Minibinder design against a nitroreductase domain-containing protein

The target was a nitroreductase domain-containing protein from Bacteroidota.

Target sequence: MNFLELVKARYSARKYAGRSVEIEKLEYIMECVRLAPSAVNFQPWRFKIVTDEPTLKALQQCYKREWLATAPCIIVACTNHEESWHRRADNKDHADIDIAIAVEHLCLAATEQGLGTCWVCNFDASQCSTVLGLPEYIEPAVLIPVGYAEDEPVEKKRKMLNEILF

Starting binder: GSLEDAMERVLYKVYRRFRKRLPYIPREFLEDPEEIEFFFEYLLLRKGYDVKKDKKLRRKFKRLMKQMIRGIKEEVRRREQ

This is the structural model for those sequences.
């Protein structure tokens, strides 16, 4: 599978088989995440792989859609605000950009391994922090269910190249 | 006063954590004292210490940062030898 085929194959899966994800696949995915670039190589991120049922149920309460409950694994992608780089000219915190790079490595690597993922952003981050016992400077940014997808991709309309280039 | 002393304790704590990250940080950043000061100004602001607006805090911060930056430069130099 070449890179363009991989990018075309990745989609937001919203129904997962109960089958657990093999540890070797999770290890491969996390190596791809570890190799992501970041501003000034600050690597302002922490990840938690959640597979135990009690924690999965608690995380599912942070999100209102029932389909998340089908996922056998949720990777919680967090920013570390004590380690993030800030652009000097305008004080822009680069943490959200850096985590997005790492999480897209995650999703593409998972797709290459035959797994589905989804970017879940509209969740209760404060509740998630409580569930995971996170310190103040660690902010959960994205919940990523990971598993064998049981739904089908829905065709998405993309802007034309002349609509994103200027 | 006690506000400056509290800031000093926080600054040393975040400085020690930063020292553990030195192997990952590009040399160009570590050789730029303005970038290092800016990073610690941000961390102190997160902890409630605005060294840009409080003159007593700023004076103590600049003095401590001079010492800390010297220590970083010595560590970088030591690695080259």
């Amino acid at each position: 599978m070449n890179f363009l085929e991989l990018v075309k194959a990745r989609y937001s899966a919203r129904k997962y088989a109960g089958r657990s994800v093999e540890i070797e696949k999770l290890e491969y995915i996390m190596e791809c995440v570890r190799l992501a670039p970041s501003a000034v190589n600050f690597q302002p991120w922490r990840f938690k792989i959640v597979t135990d049922e009690p924690t999965l149920k608690a995380l599912q309460q942070c999100y209102k859609r029932e389909w998340l409950a089908t996922a056998p694994c949720i990777i919680v992608a967090c920013t570390n605000h004590e380690e993030s780089w800030h652009r000097r000219a305008d004080n822009k915190d680069h943490a959200d950009i850096d985590i997005a790079i790492a999480v897209e490595h995650l999703c593409l690597a998972a797709t290459e391994q035959g797994l589905g993922t989804c970017w879940v952003c509209n969740f209760d981050a404060s509740q998630c922090s409580t569930v995971l016992g996170l310190p103040e400077y660690i902010e959960p940014a994205v919940l990523i269910p990971v598993g064998y997808a049981e739904d089908e991709p829905v065709e998405k309309k993309r802007k034309m190249l002349n609509e994103i280039l200027f | 006063g006690s506000l400056e002393d509290a800031m000093e304790r926080v600054l040393y704590k975040v400085y020690r954590r930063f020292r553990k990250r030195l192997p990952y940080i590009p040399r160009e950043f570590l050789e730029d004292p303005e970038e290092i000061e800016f990073f610690f100004e941000y961390l102190l602001l997160r902890k409630g210490y605005d060294v840009k607006k409080d003159k007593k805090l700023r004076r103590k911060f600049k003095r401590l940062m001079k010492q800390m930056i010297r220590g970083i430069k010595e560590e970088v130099r030591r690695r080259e030898q």

All structures and outcomes came from computation, and none was measured in an experiment.

1. R17L+I25L+F29L+F38Y was predicted to be damaging relative to the starting binder. Binder R17 had formed a salt bridge with target E82, binder I25 and F29 had rested on target F42, and binder F38 had lain against target H86, R87, R88 and N91. The variant could not be placed reliably, so its new contacts were unknown.

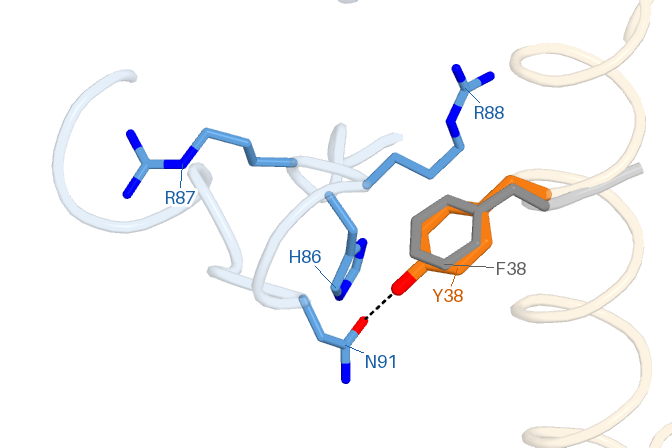
F38Y beside target H86, R87, R88 and N91, with the old side chain gray, the new one orange and target residues blue. Each close-up shows one of several predicted models, with close polar atoms joined by dashes; the text goes by what most predictions agree on, which may be fewer bonds.

2. E35M+F39Y+Y42F was also predicted to be damaging. In the binder's third helix, M35 found no steady partner, and Y39 gained a hydrogen bond to the backbone of target E82. Phenylalanine at binder position 42 still met target H86 but, lacking a hydroxyl, lost the bond to the target's H81 backbone.

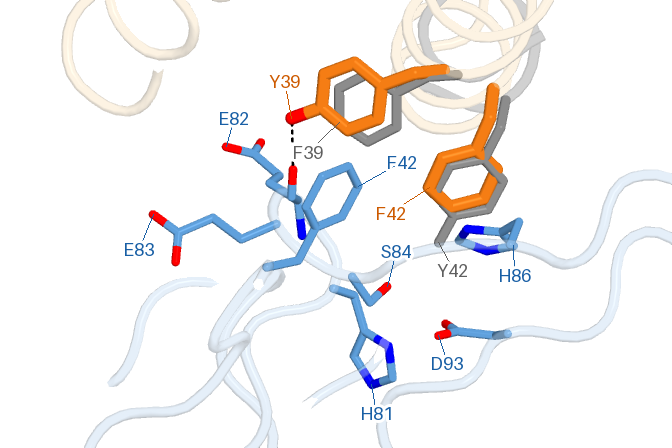
F39Y and Y42F near target F42, H81, E82 and H86.

3. E34Y+F39V+Y42N was predicted to be tolerated, about level with the start. Binder Y34 gave up a salt bridge to target R88, which binder E35 now leaned against, and binder V39 still reached target F42. Binder N42 exchanged the bond to target H81 for one to target N91, suggesting that the original bond was replaceable.

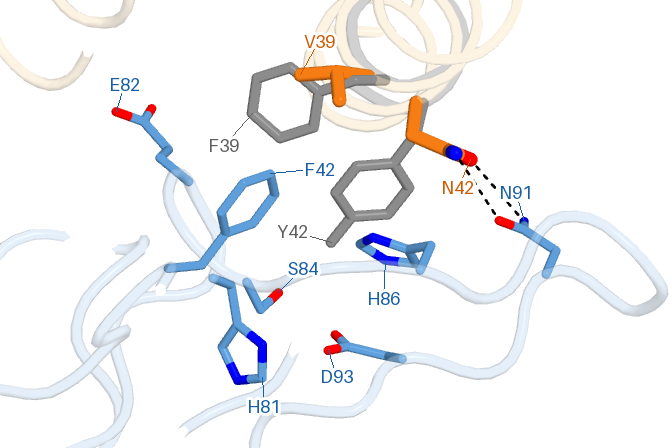
Y42N and F39V near target F42, H81, H86 and N91.

4. P26V+F29W+E35L+L43F was predicted to be severely damaging. Binder P26 and F29 had covered target V40, and binder L43 had touched target E82. No dependable pose emerged. Crowding by the larger rings or loss of proline's rigidity could have contributed, but neither was tested alone.

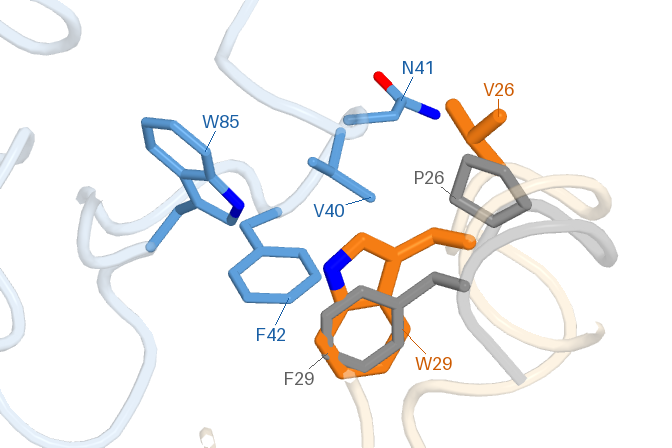
F29W and P26V near target V40, N41 and F42.

5. For R21W+E34D+F38E, the predicted damage was again large, and the binding mode was uncertain. The swaps removed binder R21's hydrogen bond to the backbone of target E83, shortened the acid paired with target R88, and put a charge where a ring had lain along target H86 to R88.

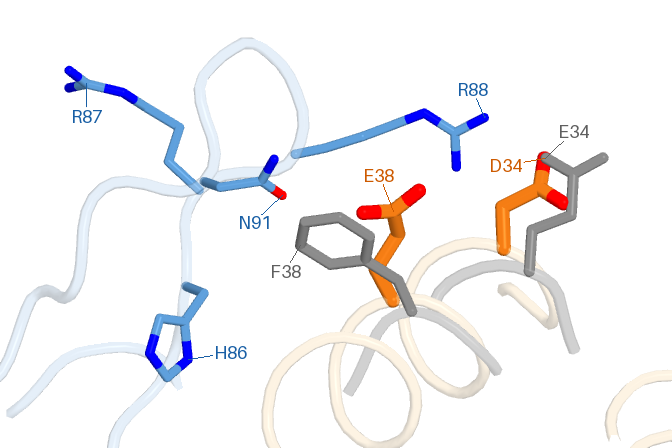
F38E and E34D beside target H86, R87, R88 and N91.

6. R17V+R21M+F29Y+E37Q was predicted to be tolerated, with little net change. Binder V17 lost the salt bridge to target E82, while binder M21 traded a hydrogen bond for nonpolar contact with target F42. Binder Y29 still covered target V40 and F42, and Q37 had no steady partner. A new salt bridge from binder K47 to target E136 may have helped offset the losses.

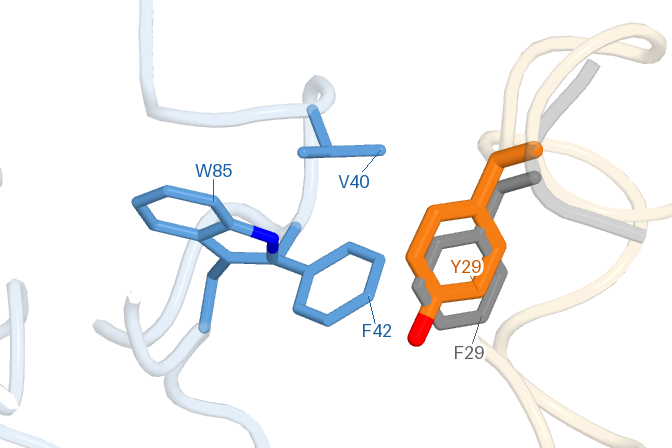
F29Y near target V40, F42 and W85.

7. R17E+Y24I+L43W was predicted to be heavily damaging. Binder Y24 had bonded to target N41 through its backbone, and binder R17 and L43 had both met target E82. Placing an acid and a bulky ring near that glutamate was plausibly unfavorable, although the pose was too uncertain to show it.

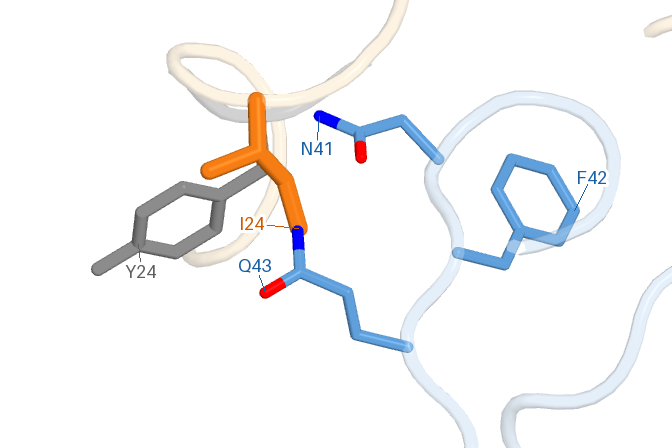
Y24I beside target N41, F42 and Q43.

8. R21M+P26V+F39V was predicted to be damaging and gave no trustworthy pose. R21M and F39V had each appeared in a tolerated set, which cast suspicion on replacing the binder's loop proline against target V40. The combination itself could also have been responsible.

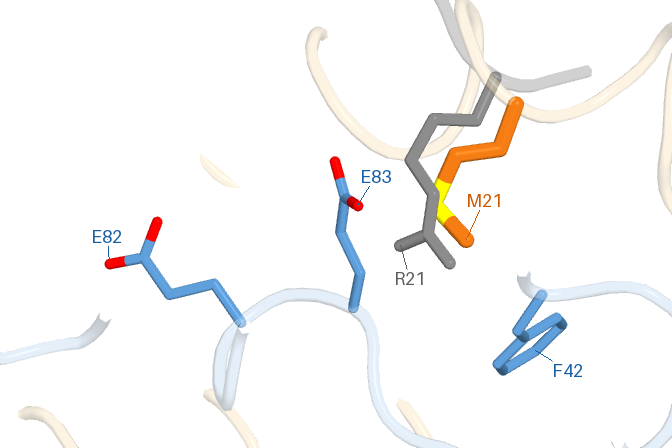
R21M near target F42, E82 and E83.

9. F29N+Y42S+L43K was likewise predicted to be damaging. Polar side chains replaced the binder's rings against target V40, F42 and H86 and its leucine against target E82. Lost nonpolar surface was a possible cause, but the new contacts could not be established.

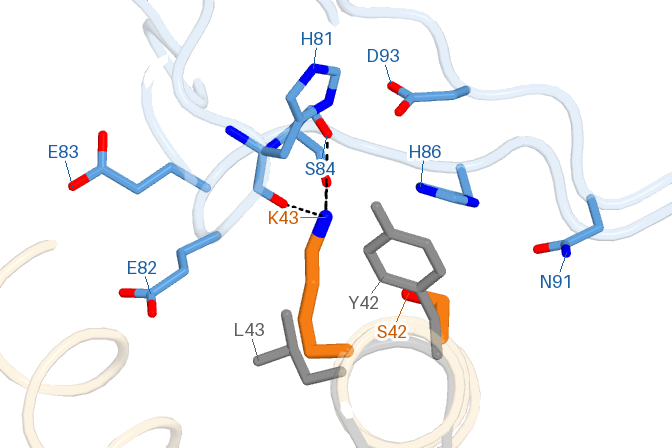
L43K and Y42S near target H81, E82 and H86.

10. R17W+R21H+Y24L+P26I proved damaging in the prediction. It removed the first helix's arginines facing target E82 and E83 and altered the binder residues beside target N41 and V40. Without a credible pose, no single swap could be blamed.

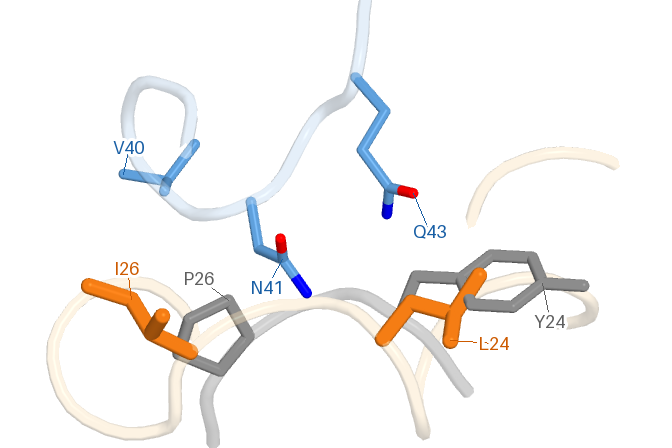
Y24L and P26I near target V40, N41 and Q43.

11. F29Y+F38H+Y42M was predicted to be strongly advantageous and became the running best. Binder H38 kept a ring against target H86 and R88 while hydrogen-bonding to the H86 backbone and to N91. Binder M42 lost the bond to target H81 but fitted against H86 and N91, and binder Y29 preserved the earlier packing. Binder E35 and R46 gained contact with target R88 and Y137, respectively. Histidine's ability both to pack and to hydrogen-bond probably suited this polar loop, though the credit belonged to the whole set.

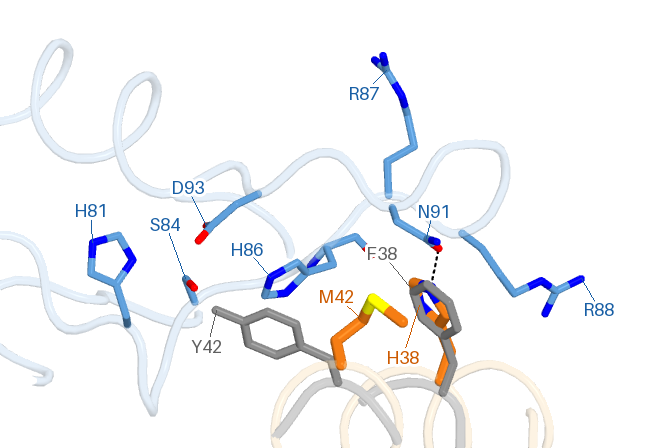
F38H and Y42M near target H81, H86, R88 and N91.

12. V14Q+R21M+L43Q+Q67E was predicted to be advantageous and was carried forward. Binder Q14 and Q43 both lay against target E82, hydrogen-bonding to E82 and the target's H81 backbone, respectively. Binder M21 bridged target F42 and E83, while E67 made no steady contact. The salt bridge to target E82 from binder K47 gave way to one from binder K13. The glutamine amides appeared to suit this acidic surface by supplying donors that valine and leucine lacked.

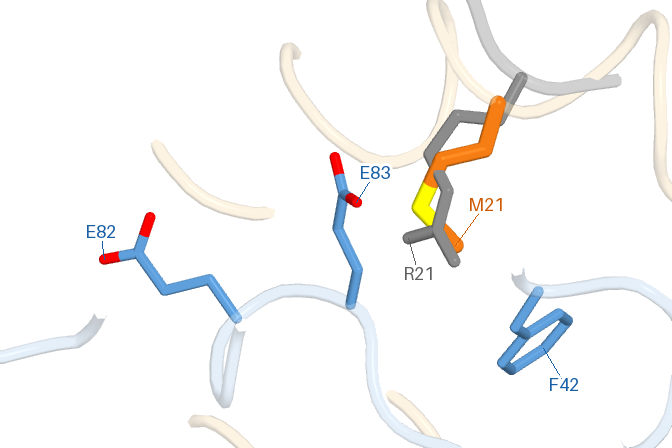
R21M beside target F42, E82 and E83.

13. Against the new running best, K13N+R17T+I25L+D32Y was predicted to be damaging. The shorter binder N13 and T17 lost salt bridges to target E82 and, for position 17, E83. Binder Q14 also let go of E82. Binder L25 still touched target F42, but binder Y32 forfeited a salt bridge to target R88. The first helix seemed to have lost much of its hold without compensation.

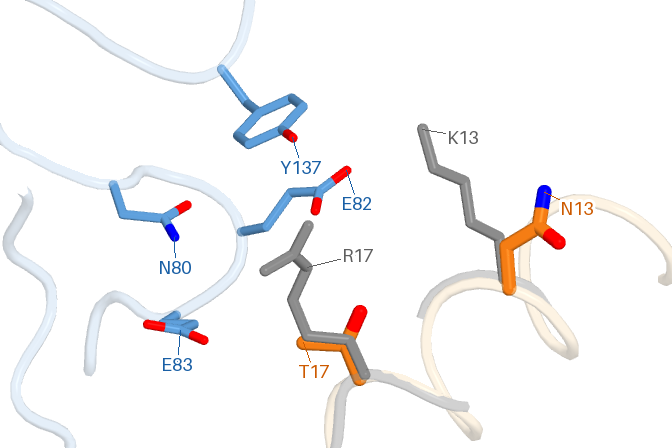
R17T and K13N near target E82, E83 and Y137.

14. K13H+R17V+Y24R was predicted to be advantageous and replaced the running best. Binder H13 and V17 gave up salt bridges but stayed against target E82, with H13 hydrogen-bonding to it and binder Q14 shifting its bond to the E82 backbone. Binder R24 retained the backbone bond to target N41 and added a bond to the target's F42 backbone, packing on target Q43 and a salt bridge to target E83. Charges at binder positions 13 and 17 were apparently dispensable when other contacts took over.

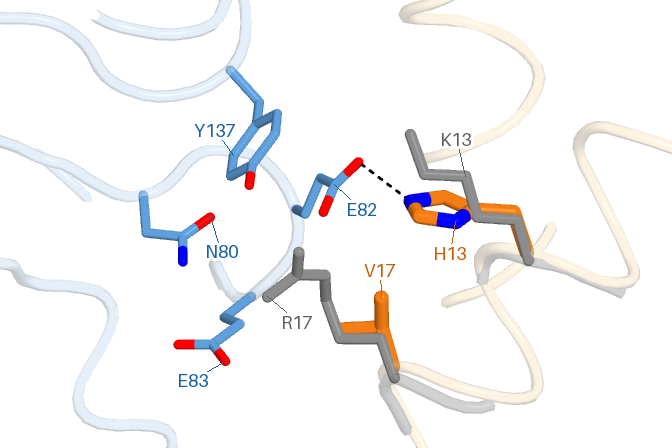
R17V and K13H near target E82, E83 and Y137.

15. V17N+R24H+M42S was predicted to be damaging. Binder H24 kept only the backbone bond to target N41, presumably lacking arginine's reach and charge. Binder N17 merely grazed target E82, and binder Q14 lost it. Binder S42 hydrogen-bonded to target N91, but binder H38 no longer packed against target H86.

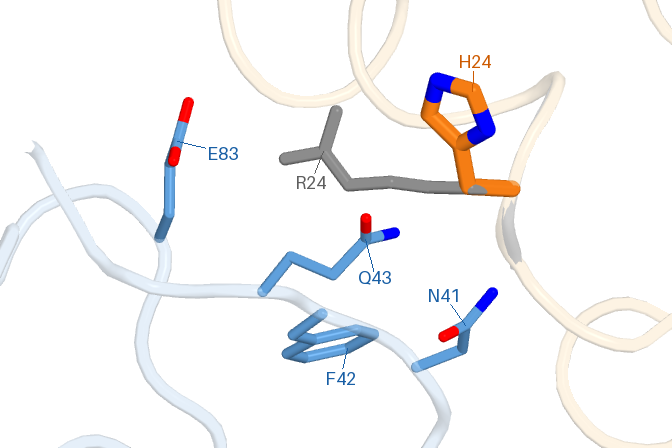
R24H near target N41, F42, Q43 and E83.

16. The prediction for P26T+Y29H+E35D+R46F was damaging too. Binder T26 added a backbone hydrogen bond to target V40, binder H29 kept its position's contacts, and binder D35 still paired with target R88, though without packing against it. Binder F46 stayed on target H81, but both position 46 and binder K47 lost their salt bridges to target E136, a plausible source of the decline.

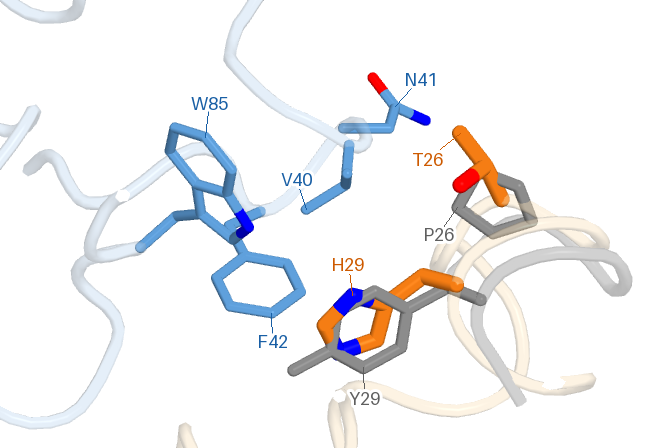
Y29H and P26T near target V40, N41 and F42.

17. R24P+F39Y+Q43N was predicted to be severely damaging. Binder P24 retained only the backbone bond to target N41, the shorter binder N43 scarcely reached target H81 and E82, and binder Q14 lost E82. As in step 2, binder Y39 bonded to the target's E82 backbone, but this evidently did not cover the losses.

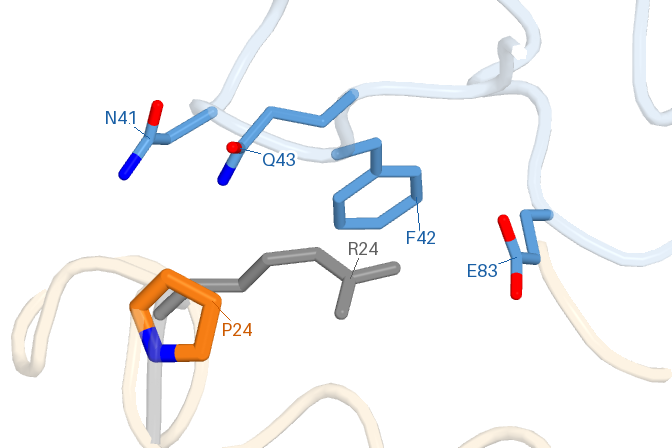
R24P near target N41, F42, Q43 and E83.

The best design overall came from step 14 and carried the swaps of steps 11, 12 and 14. It was predicted to be far better than the start, with a confidently modelled interface.

Final binder: GSLEDAMERVLYHQYRVFRKMLPRIPREYLEDPEEIEHFFEMQLLRKGYDVKKDKKLRRKFKRLMKEMIRGIKEEVRRREQ

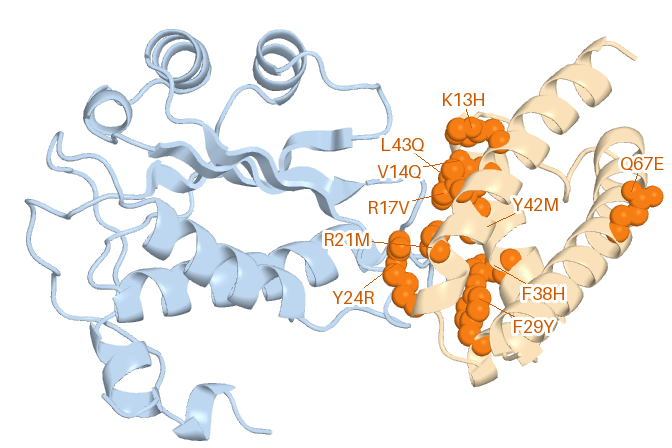
The final complex, with the target pale blue, the binder pale orange and side chains that differ from the start as orange spheres.

The predictions favored a binder matched to several patches on the target's loops. Target V40 and F42 were best served by nonpolar cover from binder M21, I25, P26, Y29 and F39. Target H81, E82 and E83 suited hydrogen-bond donors with enough reach, namely binder H13, Q14, Q43 and R24, with V17 packing alongside. Target H86 and N91 took a polar ring at binder position 38 and methionine at 42. Opposite charges completed the interface, with binder E34 and E35 facing target R88, and binder R46 and K47 facing target E136.

Swaps to avoid, on these predictions, included replacing binder P26, shortening R24 or Q43, removing the charge at 46, and placing tyrosine at 39 or a bulky ring at 43. Every swap was made in combination, so these preferences remained inferences about individual positions.